Antibody variants against a cupin domain protein

The target is an (S)-ureidoglycine aminohydrolase cupin domain-containing protein from Pseudomonadota.

Target sequence (residues cited without a prefix): MKVQKISRSVDTDLPEDRGTAGLPGTGRARVSGRQVVIPGSEAFDTGVFECTRGTYRRGVKEAEVMHFLAGAGTFAPDGEEAIEFGAGDALFFAANTEGLWDVRETMRKVYVIF

Starting antibody Fv (heavy chain H: and light chain L:, each numbered sequentially): VH: QVQLQESGPGLVKPSETLSLTCTVSGFEISGYDGHWVRQAPGKGLEWLGVIRQYEGLSYNTPFTSRLTISVDTSKNQFSLKLSSVTAADTAVYYCARSDMSDDMHWGQGTLVTVSS VL: EIVLTQSPDFQSVTPKEKVTITCRASQSVGNKLHWYQQKPDQSPKLLIKHASELVSGIPSRFSGSGSGTDFTLTINSLEAEDAATYYCQQNYRRLLTFGQGTKLEIK

Co-folded model of the target and the binder:
Amino acid sequence: MKVQKISRSVDTDLPEDRGTAGLPGTGRARVSGRQVVIPGSEAFDTGVFECTRGTYRRGVKEAEVMHFLAGAGTFAPDGEEAIEFGAGDALFFAANTEGLWDVRETMRKVYVIF
Amino acid sequence: QVQLQESGPGLVKPSETLSLTCTVSGFEISGYDGHWVRQAPGKGLEWLGVIRQYEGLSYNTPFTSRLTISVDTSKNQFSLKLSSVTAADTAVYYCARSDMSDDMHWGQGTLVTVSS
Amino acid sequence: EIVLTQSPDFQSVTPKEKVTITCRASQSVGNKLHWYQQKPDQSPKLLIKHASELVSGIPSRFSGSGSGTDFTLTINSLEAEDAATYYCQQNYRRLLTFGQGTKLEIK
């Protein structure tokens, strides 16, 4: 199938339970997703991702584009000021970006990792 | 001490599902990526896939229809299921973890034989 | 899929000699090329990451070079314990691949 659609990506069910985000001793967040595999472009990771409230430290290893469908919080890159995000925002990450996520309201994104 | 240990049946019948668990200690899997790699007897290393705690799953292309990798952070474990196995799936199976620095720590491996 | 091709497949070598193993990628992987050593009945052991970065605890006789598509692992003054199979591995994007391996034996 050459074109794939996720209807109502902002609130569709996400079947892939990806466990819990969060550093030991901090808040816990559940993460879930729906990966879309694009034939001929399997090296890219695309899909929809959801993370519940929590604080966690995680780097962005590959370059990534995140378009937020819902939620609110901050991302604080190491050595840089925290960046607010919310519904309608997009963040563009260089590879090997490390920092702290503070998800204050359950967030959902469409993402591309390349 | 960082440790990963594979566990599961060493013998699986053809057409059934191969199921393995990696139990980790000395770290929490939630901060790392969990990999499965296999090696058929006398052959090279073959990457099967990875579960990234926050970003998603990646499977090696030939396995996308048969392979499932999952995580249970409450047990500090991640798992492999490979369906519809044949003798070609006989191999030593390794679990491993990776981090942002591309450091890699490996389990000892476990031989799984697919035979009637 | 990024295919990694190693050369040679097999080499019989004399102690104290310099050994060179090559890895060619089917497309550029930048510096996301790593080298592993595997001895019989053991797990793979990371030697070099990011083409040329020696991993802590690995002897300095091991070195790596290259970028893009052509990479080299060098063992200066081979020791008997270096008899093993060597693999290159790339993680440029999400899908990892290994080279087919190079087996080194001691003459």

All structures and binding effects here are computed predictions, not experimental measurements.

1. Problem: Does the H:E55->R variant gain or lose predicted affinity for the target? Solution: Neither; predicted affinity is about unchanged. The glutamate hydrogen-bonds through its backbone to R18 and Y111 but sits near the like-charged E64. Arginine gives up those bonds, forms a salt bridge with E62 and still rests against I113, so gains and losses may cancel. The starting design remains the template, the best design so far, on which each variant is built.

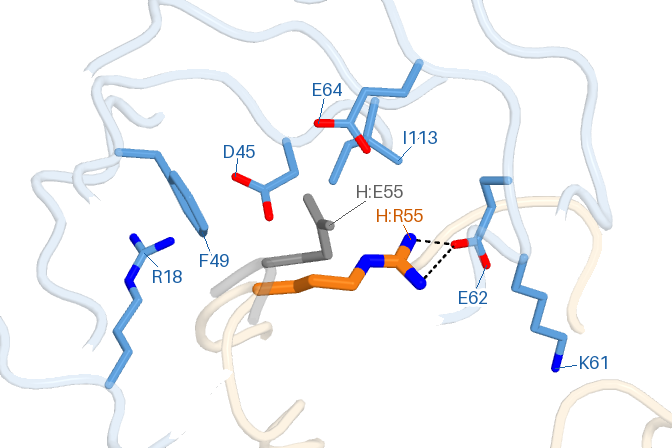
H:E55->R is shown with the old side chain gray, the new one orange and target residues, including R18, E62, E64 and I113, blue. Only one of the repeated predictions is pictured each time, with dashes for its possible hydrogen bonds; the text follows the consensus of the predictions, so the two can differ.

2. Problem: Is H:Y54->F predicted to be a gain-of-affinity replacement? Solution: Yes, computed affinity improves. In CDR-H2, tyrosine lies against A21, Y56 and R58; phenylalanine keeps these and also reaches V31 and F49. Losing the hydroxyl probably lets the ring settle into this largely nonpolar patch. Nearby, H:S30 and H:Q53 gain hydrogen bonds to T20 and R18, respectively, although H:R52 loses its salt bridge with E62. This variant becomes the template.

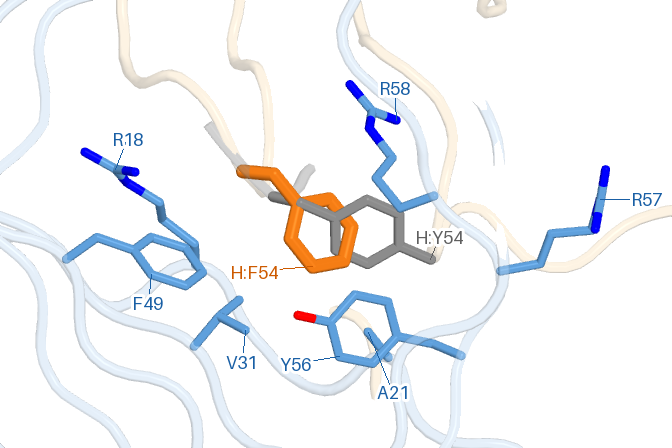
H:Y54->F is shown with target residues A21, V31, F49, Y56 and R58.

3. Problem: How is the L:V55->Q variant predicted to fare against the target, compared with the template? Solution: It fares about equally. Neither side chain makes steady contact with the target from this CDR-L2 position, which is probably why the added polarity matters little. The template keeps valine.

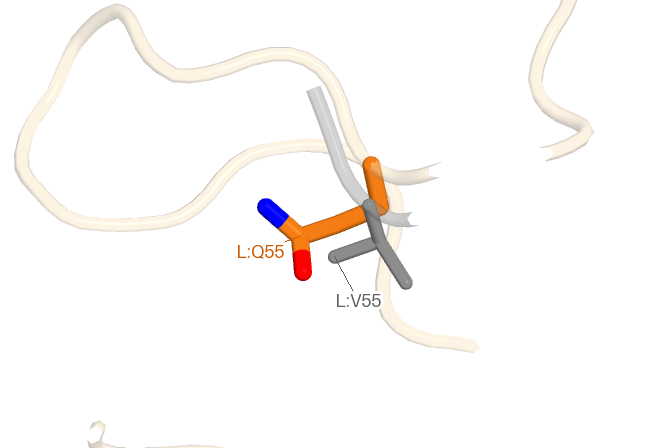
L:V55->Q is shown with no target residue close enough to be drawn.

4. Problem: Does H:G56->A weaken the modelled interaction between binder and target? Solution: Yes, it is predicted to weaken it greatly. This CDR-H2 glycine only grazes E16, R18, Q35 and D45, and alanine still brushes R18 and D45. Yet the binder shifts, losing the hydrogen bonds from H:S30 to T20 and from H:Q53 to R18, while H:D72 gains a salt bridge with R28. The loop may need a backbone shape or a close approach that glycine allows. Glycine stays.

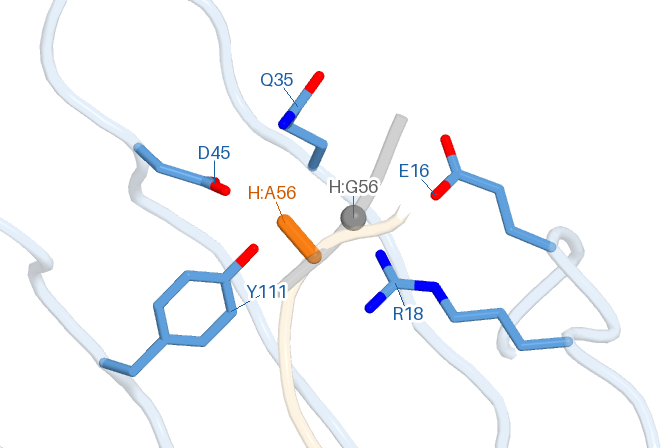
H:G56->A is shown near target residues E16, R18, Q35 and D45.

5. Problem: Is the H:F54->L + H:E55->D + H:L57->Y variant expected to be a stronger binder than the template? Solution: No, it is predicted to be roughly equivalent. H:L54 touches Y56 and R58 but loses the ring's contacts with A21, V31 and F49. H:D55 preserves the salt bridge with R58, and H:Y57 leans on Q35 instead of E16. Gains elsewhere, including a salt bridge from L:R94 to D45, may offset the reduced packing. The template is unchanged.

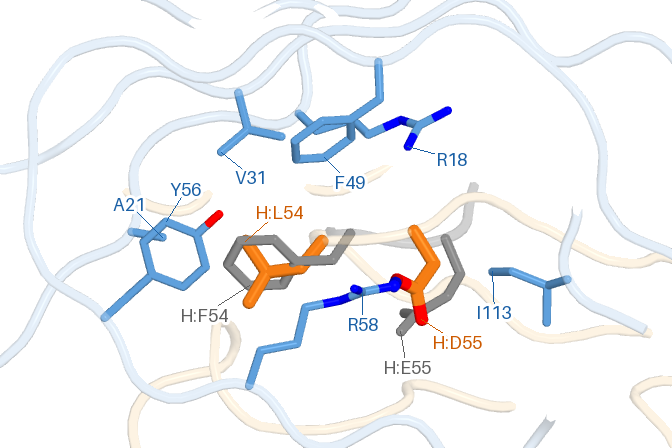
H:F54->L + H:E55->D is shown with target residues R18, A21, V31, F49, Y56 and R58.

6. Problem: Does the L:R93->A variant gain or lose affinity in the prediction? Solution: It loses predicted affinity. This CDR-L3 arginine lies along A43, F44 and F114, whereas alanine makes no lasting contact. Its neighbor L:R94 also loses a hydrogen bond to the E42 backbone. Since the partners of L:R93 are nonpolar, its long side chain probably serves as a packing surface. Arginine is retained.

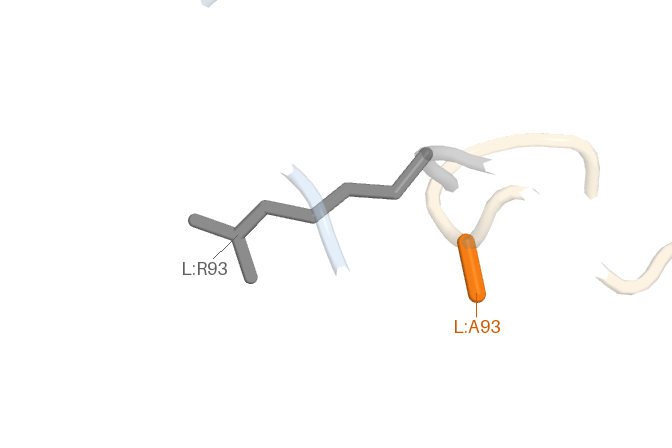
L:R93->A is shown with the old binder laid onto the new pose and no target residue near enough to draw.

7. Problem: Is H:R52->Y + H:L57->D + H:M100->D a predicted gain-of-affinity combination? Solution: No, it sharply reduces computed affinity. The variant cannot be placed reliably on the target, so only the old contacts offer clues. H:R52 skims R18, H:L57 rests against E16, and H:M100 in CDR-H3 fits against G59, V60, K61 and E98. The aspartates would bring negative charge toward E16 and E98 while removing hydrophobic surface. That is a plausible cause, but no single replacement can be blamed, and none is kept.

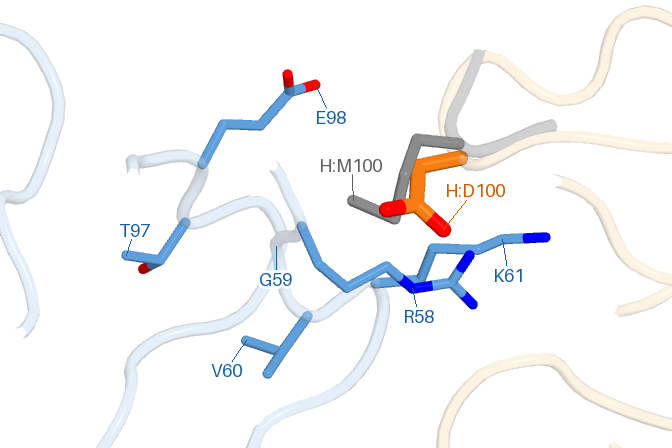
H:M100->D is shown with the variant laid onto the template's pose, beside target residues G59, V60, K61 and E98.

8. Problem: How does H:E28->W + H:Q53->D + H:L57->Y compare with the template? Solution: It is predicted to fare far worse. In the template, H:E28 in CDR-H1 pairs with R28, H:Q53 hydrogen-bonds to the backbone of R18 and T20, and H:L57 contacts E16 and Q35. Tryptophan cannot form the salt bridge, and aspartate lacks glutamine's reach and hydrogen-bond donor. Either could matter, but the variant has no dependable modelled position in which to check. It is set aside.

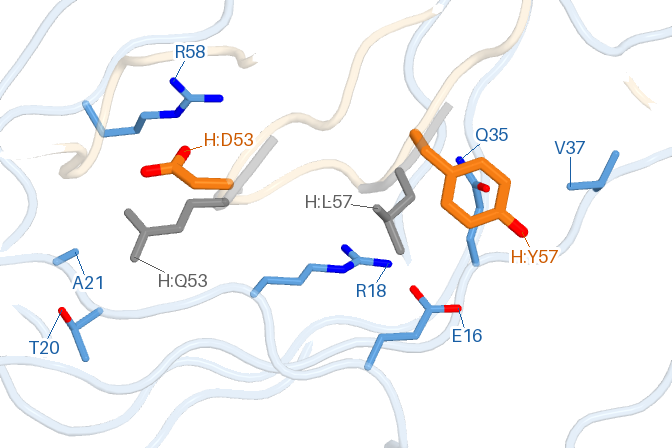
H:Q53->D + H:L57->Y is shown with target residues E16, R18, T20 and Q35.

9. Problem: Does H:F54->K + H:E55->D + L:R94->L weaken the predicted interaction? Solution: Yes, the computed interaction is much weaker. How this variant would sit is uncertain. Lysine puts a charge where phenylalanine meets A21, V31 and F49, and leucine removes the arginine that bonds to the E42 backbone. Aspartate shortens the acid paired with R58, though that was tolerated in variant 5. The individual effects cannot be separated, and the template stands.

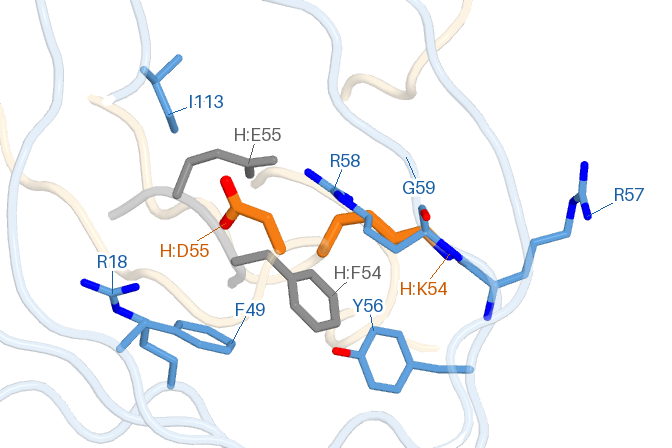
H:F54->K + H:E55->D is shown with the variant laid onto the template's pose, near target residues F49, Y56, R58 and I113.

10. Problem: Is H:Q53->G + H:F54->I + L:G30->E modelled as a stronger binder than the template? Solution: No, it is predicted to be weaker. Glycine gives up the glutamine's bonds to R18 and T20, and isoleucine keeps A21, F49 and Y56 but misses V31 and R58. The CDR-L1 position has no steady contact before or after. The binder shifts, gaining a salt bridge from H:R52 to E62 and losing that from H:E55 to R58. The smaller CDR-H2 side chains may fit less fully, and nothing is carried forward.

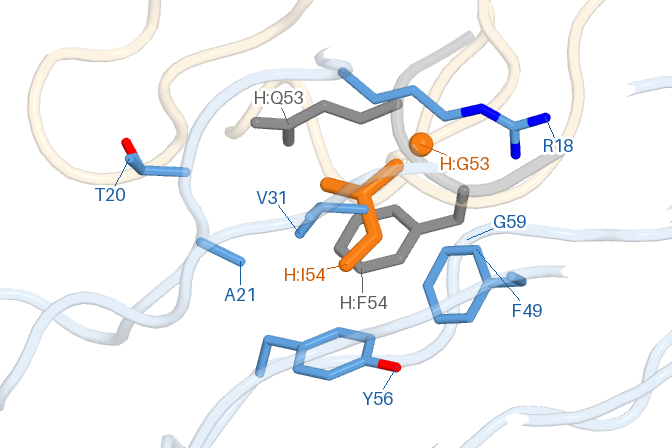
H:Q53->G + H:F54->I is shown with target residues R18, T20, A21, V31, F49 and Y56.

11. Problem: Does H:Q53->E + H:E55->I + H:L57->T gain or lose computed affinity? Solution: It loses a great deal of predicted affinity. No trustworthy arrangement of the complex emerges, so the explanation is tentative. Glutamate at H:53 lacks the amide that can donate hydrogen bonds to the target backbone, isoleucine cannot form a salt bridge with R58, and threonine offers less surface to E16. Together they may undo the hold of CDR-H2. The template is retained.

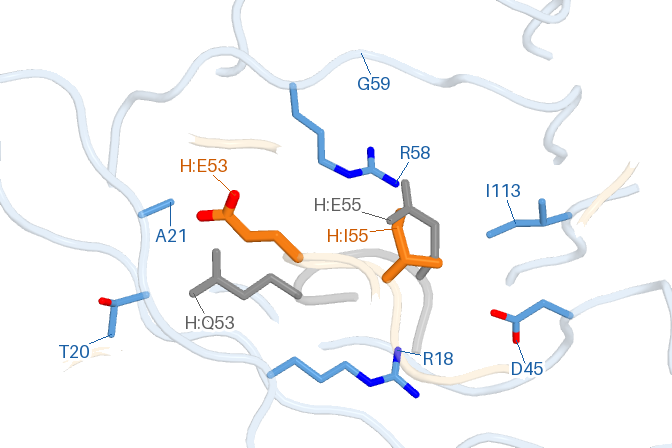
H:Q53->E + H:E55->I is shown with target residues R18, T20, R58 and I113.

12. Problem: Is L:R94->Q expected to be a gain-of-affinity replacement? Solution: No, it reduces predicted affinity. Glutamine keeps the main-chain hydrogen bond with A43, but loses the bond to the E42 backbone and rests on F44 instead of D45. Some heavy-chain contacts with R18, T20 and V31 also disappear. A long, positive side chain probably suits this acidic stretch better, and arginine stays in CDR-L3.

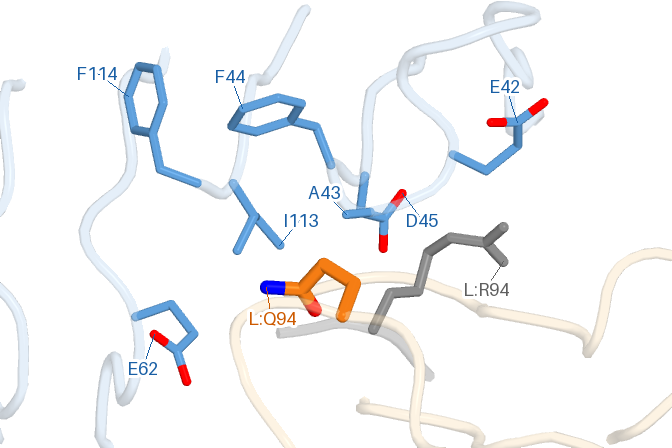
L:R94->Q is shown with target residues E42, A43, F44 and D45.

13. Problem: How does the H:Q53->Y + H:D102->T + L:K32->T variant fare relative to the template? Solution: It fares far worse in the prediction. The threonines remove the charges behind the template's salt bridges from H:D102 to K61 and from L:K32 to E62. Tyrosine puts a bulky ring where glutamine bonds to R18 and T20. Any of these could contribute, and the variant's placement is too uncertain to say more. It is not adopted.

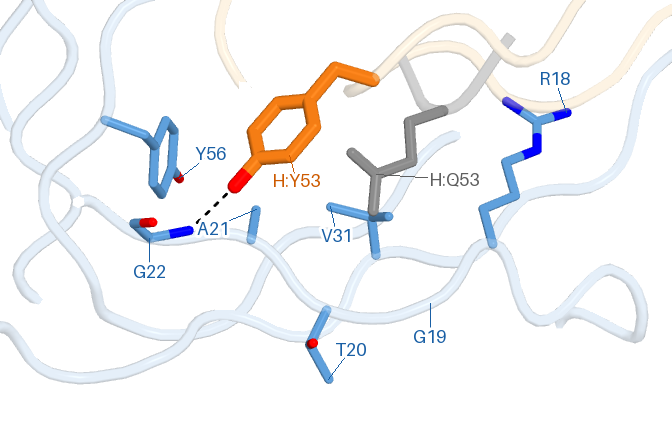
H:Q53->Y is shown with target residues R18, T20, A21 and V31.

14. Problem: Does H:G31->Y + H:G34->L + H:E55->R weaken the modelled interaction? Solution: No, the predicted interaction tightens greatly. In CDR-H1, H:G31 offers only a backbone bond to R58, whereas tyrosine lies against R57, R58 and E98 and hydrogen-bonds to E98. H:R55 trades the glutamate's contacts with R58 and I113 for a salt bridge with D17, a bond to its backbone and packing against R18. Neither residue at H:34 steadily touches the target. The binder shifts, and H:Q53 moves from R18 to R57 and R58. H:E55->R alone was neutral in the starting design, so the gain may depend on its companions or on the changed setting. The whole set enters the template.

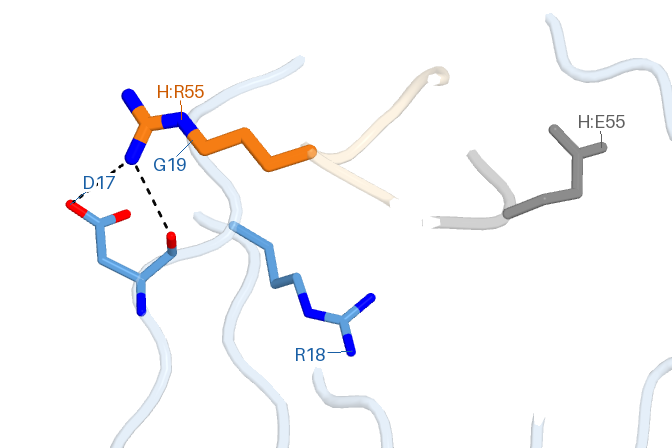
H:E55->R is shown with the old binder laid onto the new pose, beside target residues D17, R18 and G19.

15. Problem: Is the H:M100->H variant predicted to be a stronger binder than the template? Solution: No, it is modelled as far weaker. Methionine spreads across G59, V60, K61, N96 and E98. Histidine exchanges that packing for a hydrogen bond to E98, and neighboring H:D99 loses its backbone bond to K61. A rigid, polar ring probably cannot follow this surface as a flexible, nonpolar chain does. Methionine is kept.

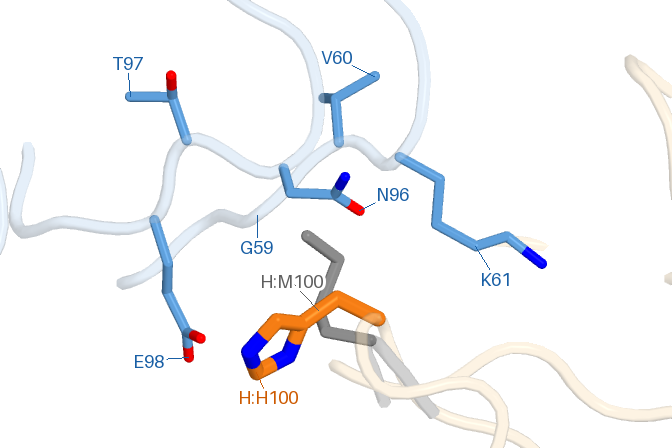
H:M100->H is shown with target residues G59, V60, K61, N96 and E98.

16. Problem: Does H:Q53->W + H:R55->Q + L:R93->Y gain or lose predicted affinity? Solution: Computed affinity falls steeply. Tryptophan drops the hydrogen bonds to R57 and R58 and settles against A21, V31, Y56 and R58. In the shifted complex H:F54 loses A21 and V31, suggesting that the rings compete for one patch. H:Q55 touches I113 instead of pairing with D17, and L:Y93 loses the contact with F114. Each may share in the loss, and the template stays as it is.

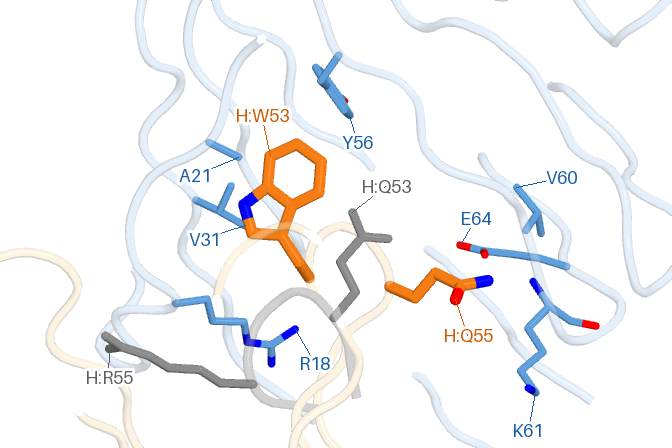
H:Q53->W + H:R55->Q is shown with target residues R18, A21, V31 and Y56.

The best design overall is variant 14, which carries H:G31->Y + H:G34->L + H:Y54->F + H:E55->R. It is predicted to bind far better than the starting design, with moderate confidence in the modelled interface.

Final sequence: VH: QVQLQESGPGLVKPSETLSLTCTVSGFEISYYDLHWVRQAPGKGLEWLGVIRQFRGLSYNTPFTSRLTISVDTSKNQFSLKLSSVTAADTAVYYCARSDMSDDMHWGQGTLVTVSS VL: EIVLTQSPDFQSVTPKEKVTITCRASQSVGNKLHWYQQKPDQSPKLLIKHASELVSGIPSRFSGSGSGTDFTLTINSLEAEDAATYYCQQNYRRLLTFGQGTKLEIK

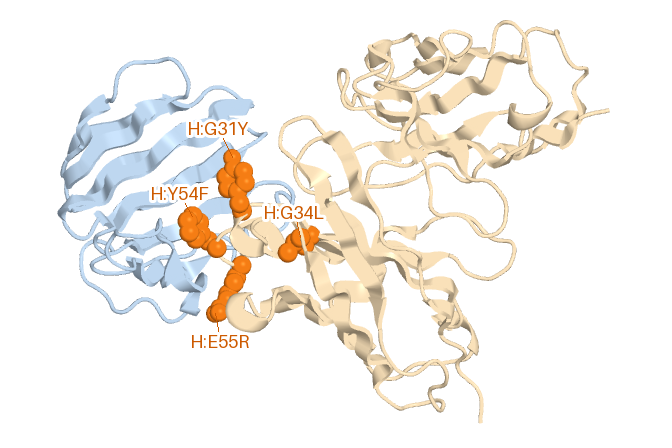
The whole final complex is shown with the target pale blue, the binder pale orange and the side chains that differ from the start as orange spheres.

Against this target, the predictions favor a nonpolar aromatic ring at H:54 for the patch around A21, V31, F49 and Y56, and a flexible hydrophobic chain at H:100 across G59 to K61. They also favor glycine at H:56 and long arginine side chains at L:93 and L:94, facing F114 and the stretch from E42 to D45. Single replacements support each of these choices.

Other preferences rest on combined replacements and are less certain: tyrosine at H:31 against R57, R58 and E98, a hydrogen-bonding glutamine at H:53, a positive charge at H:55 for D17 and a negative one at H:102 for K61. Leucine at H:34 accompanies the gain without a steady contact to explain its role. The predictions disfavor adding a side chain at H:56, putting polar residues at H:100, shortening the CDR-L3 arginines, and combinations that replace H:Q53 or bring charge to H:54.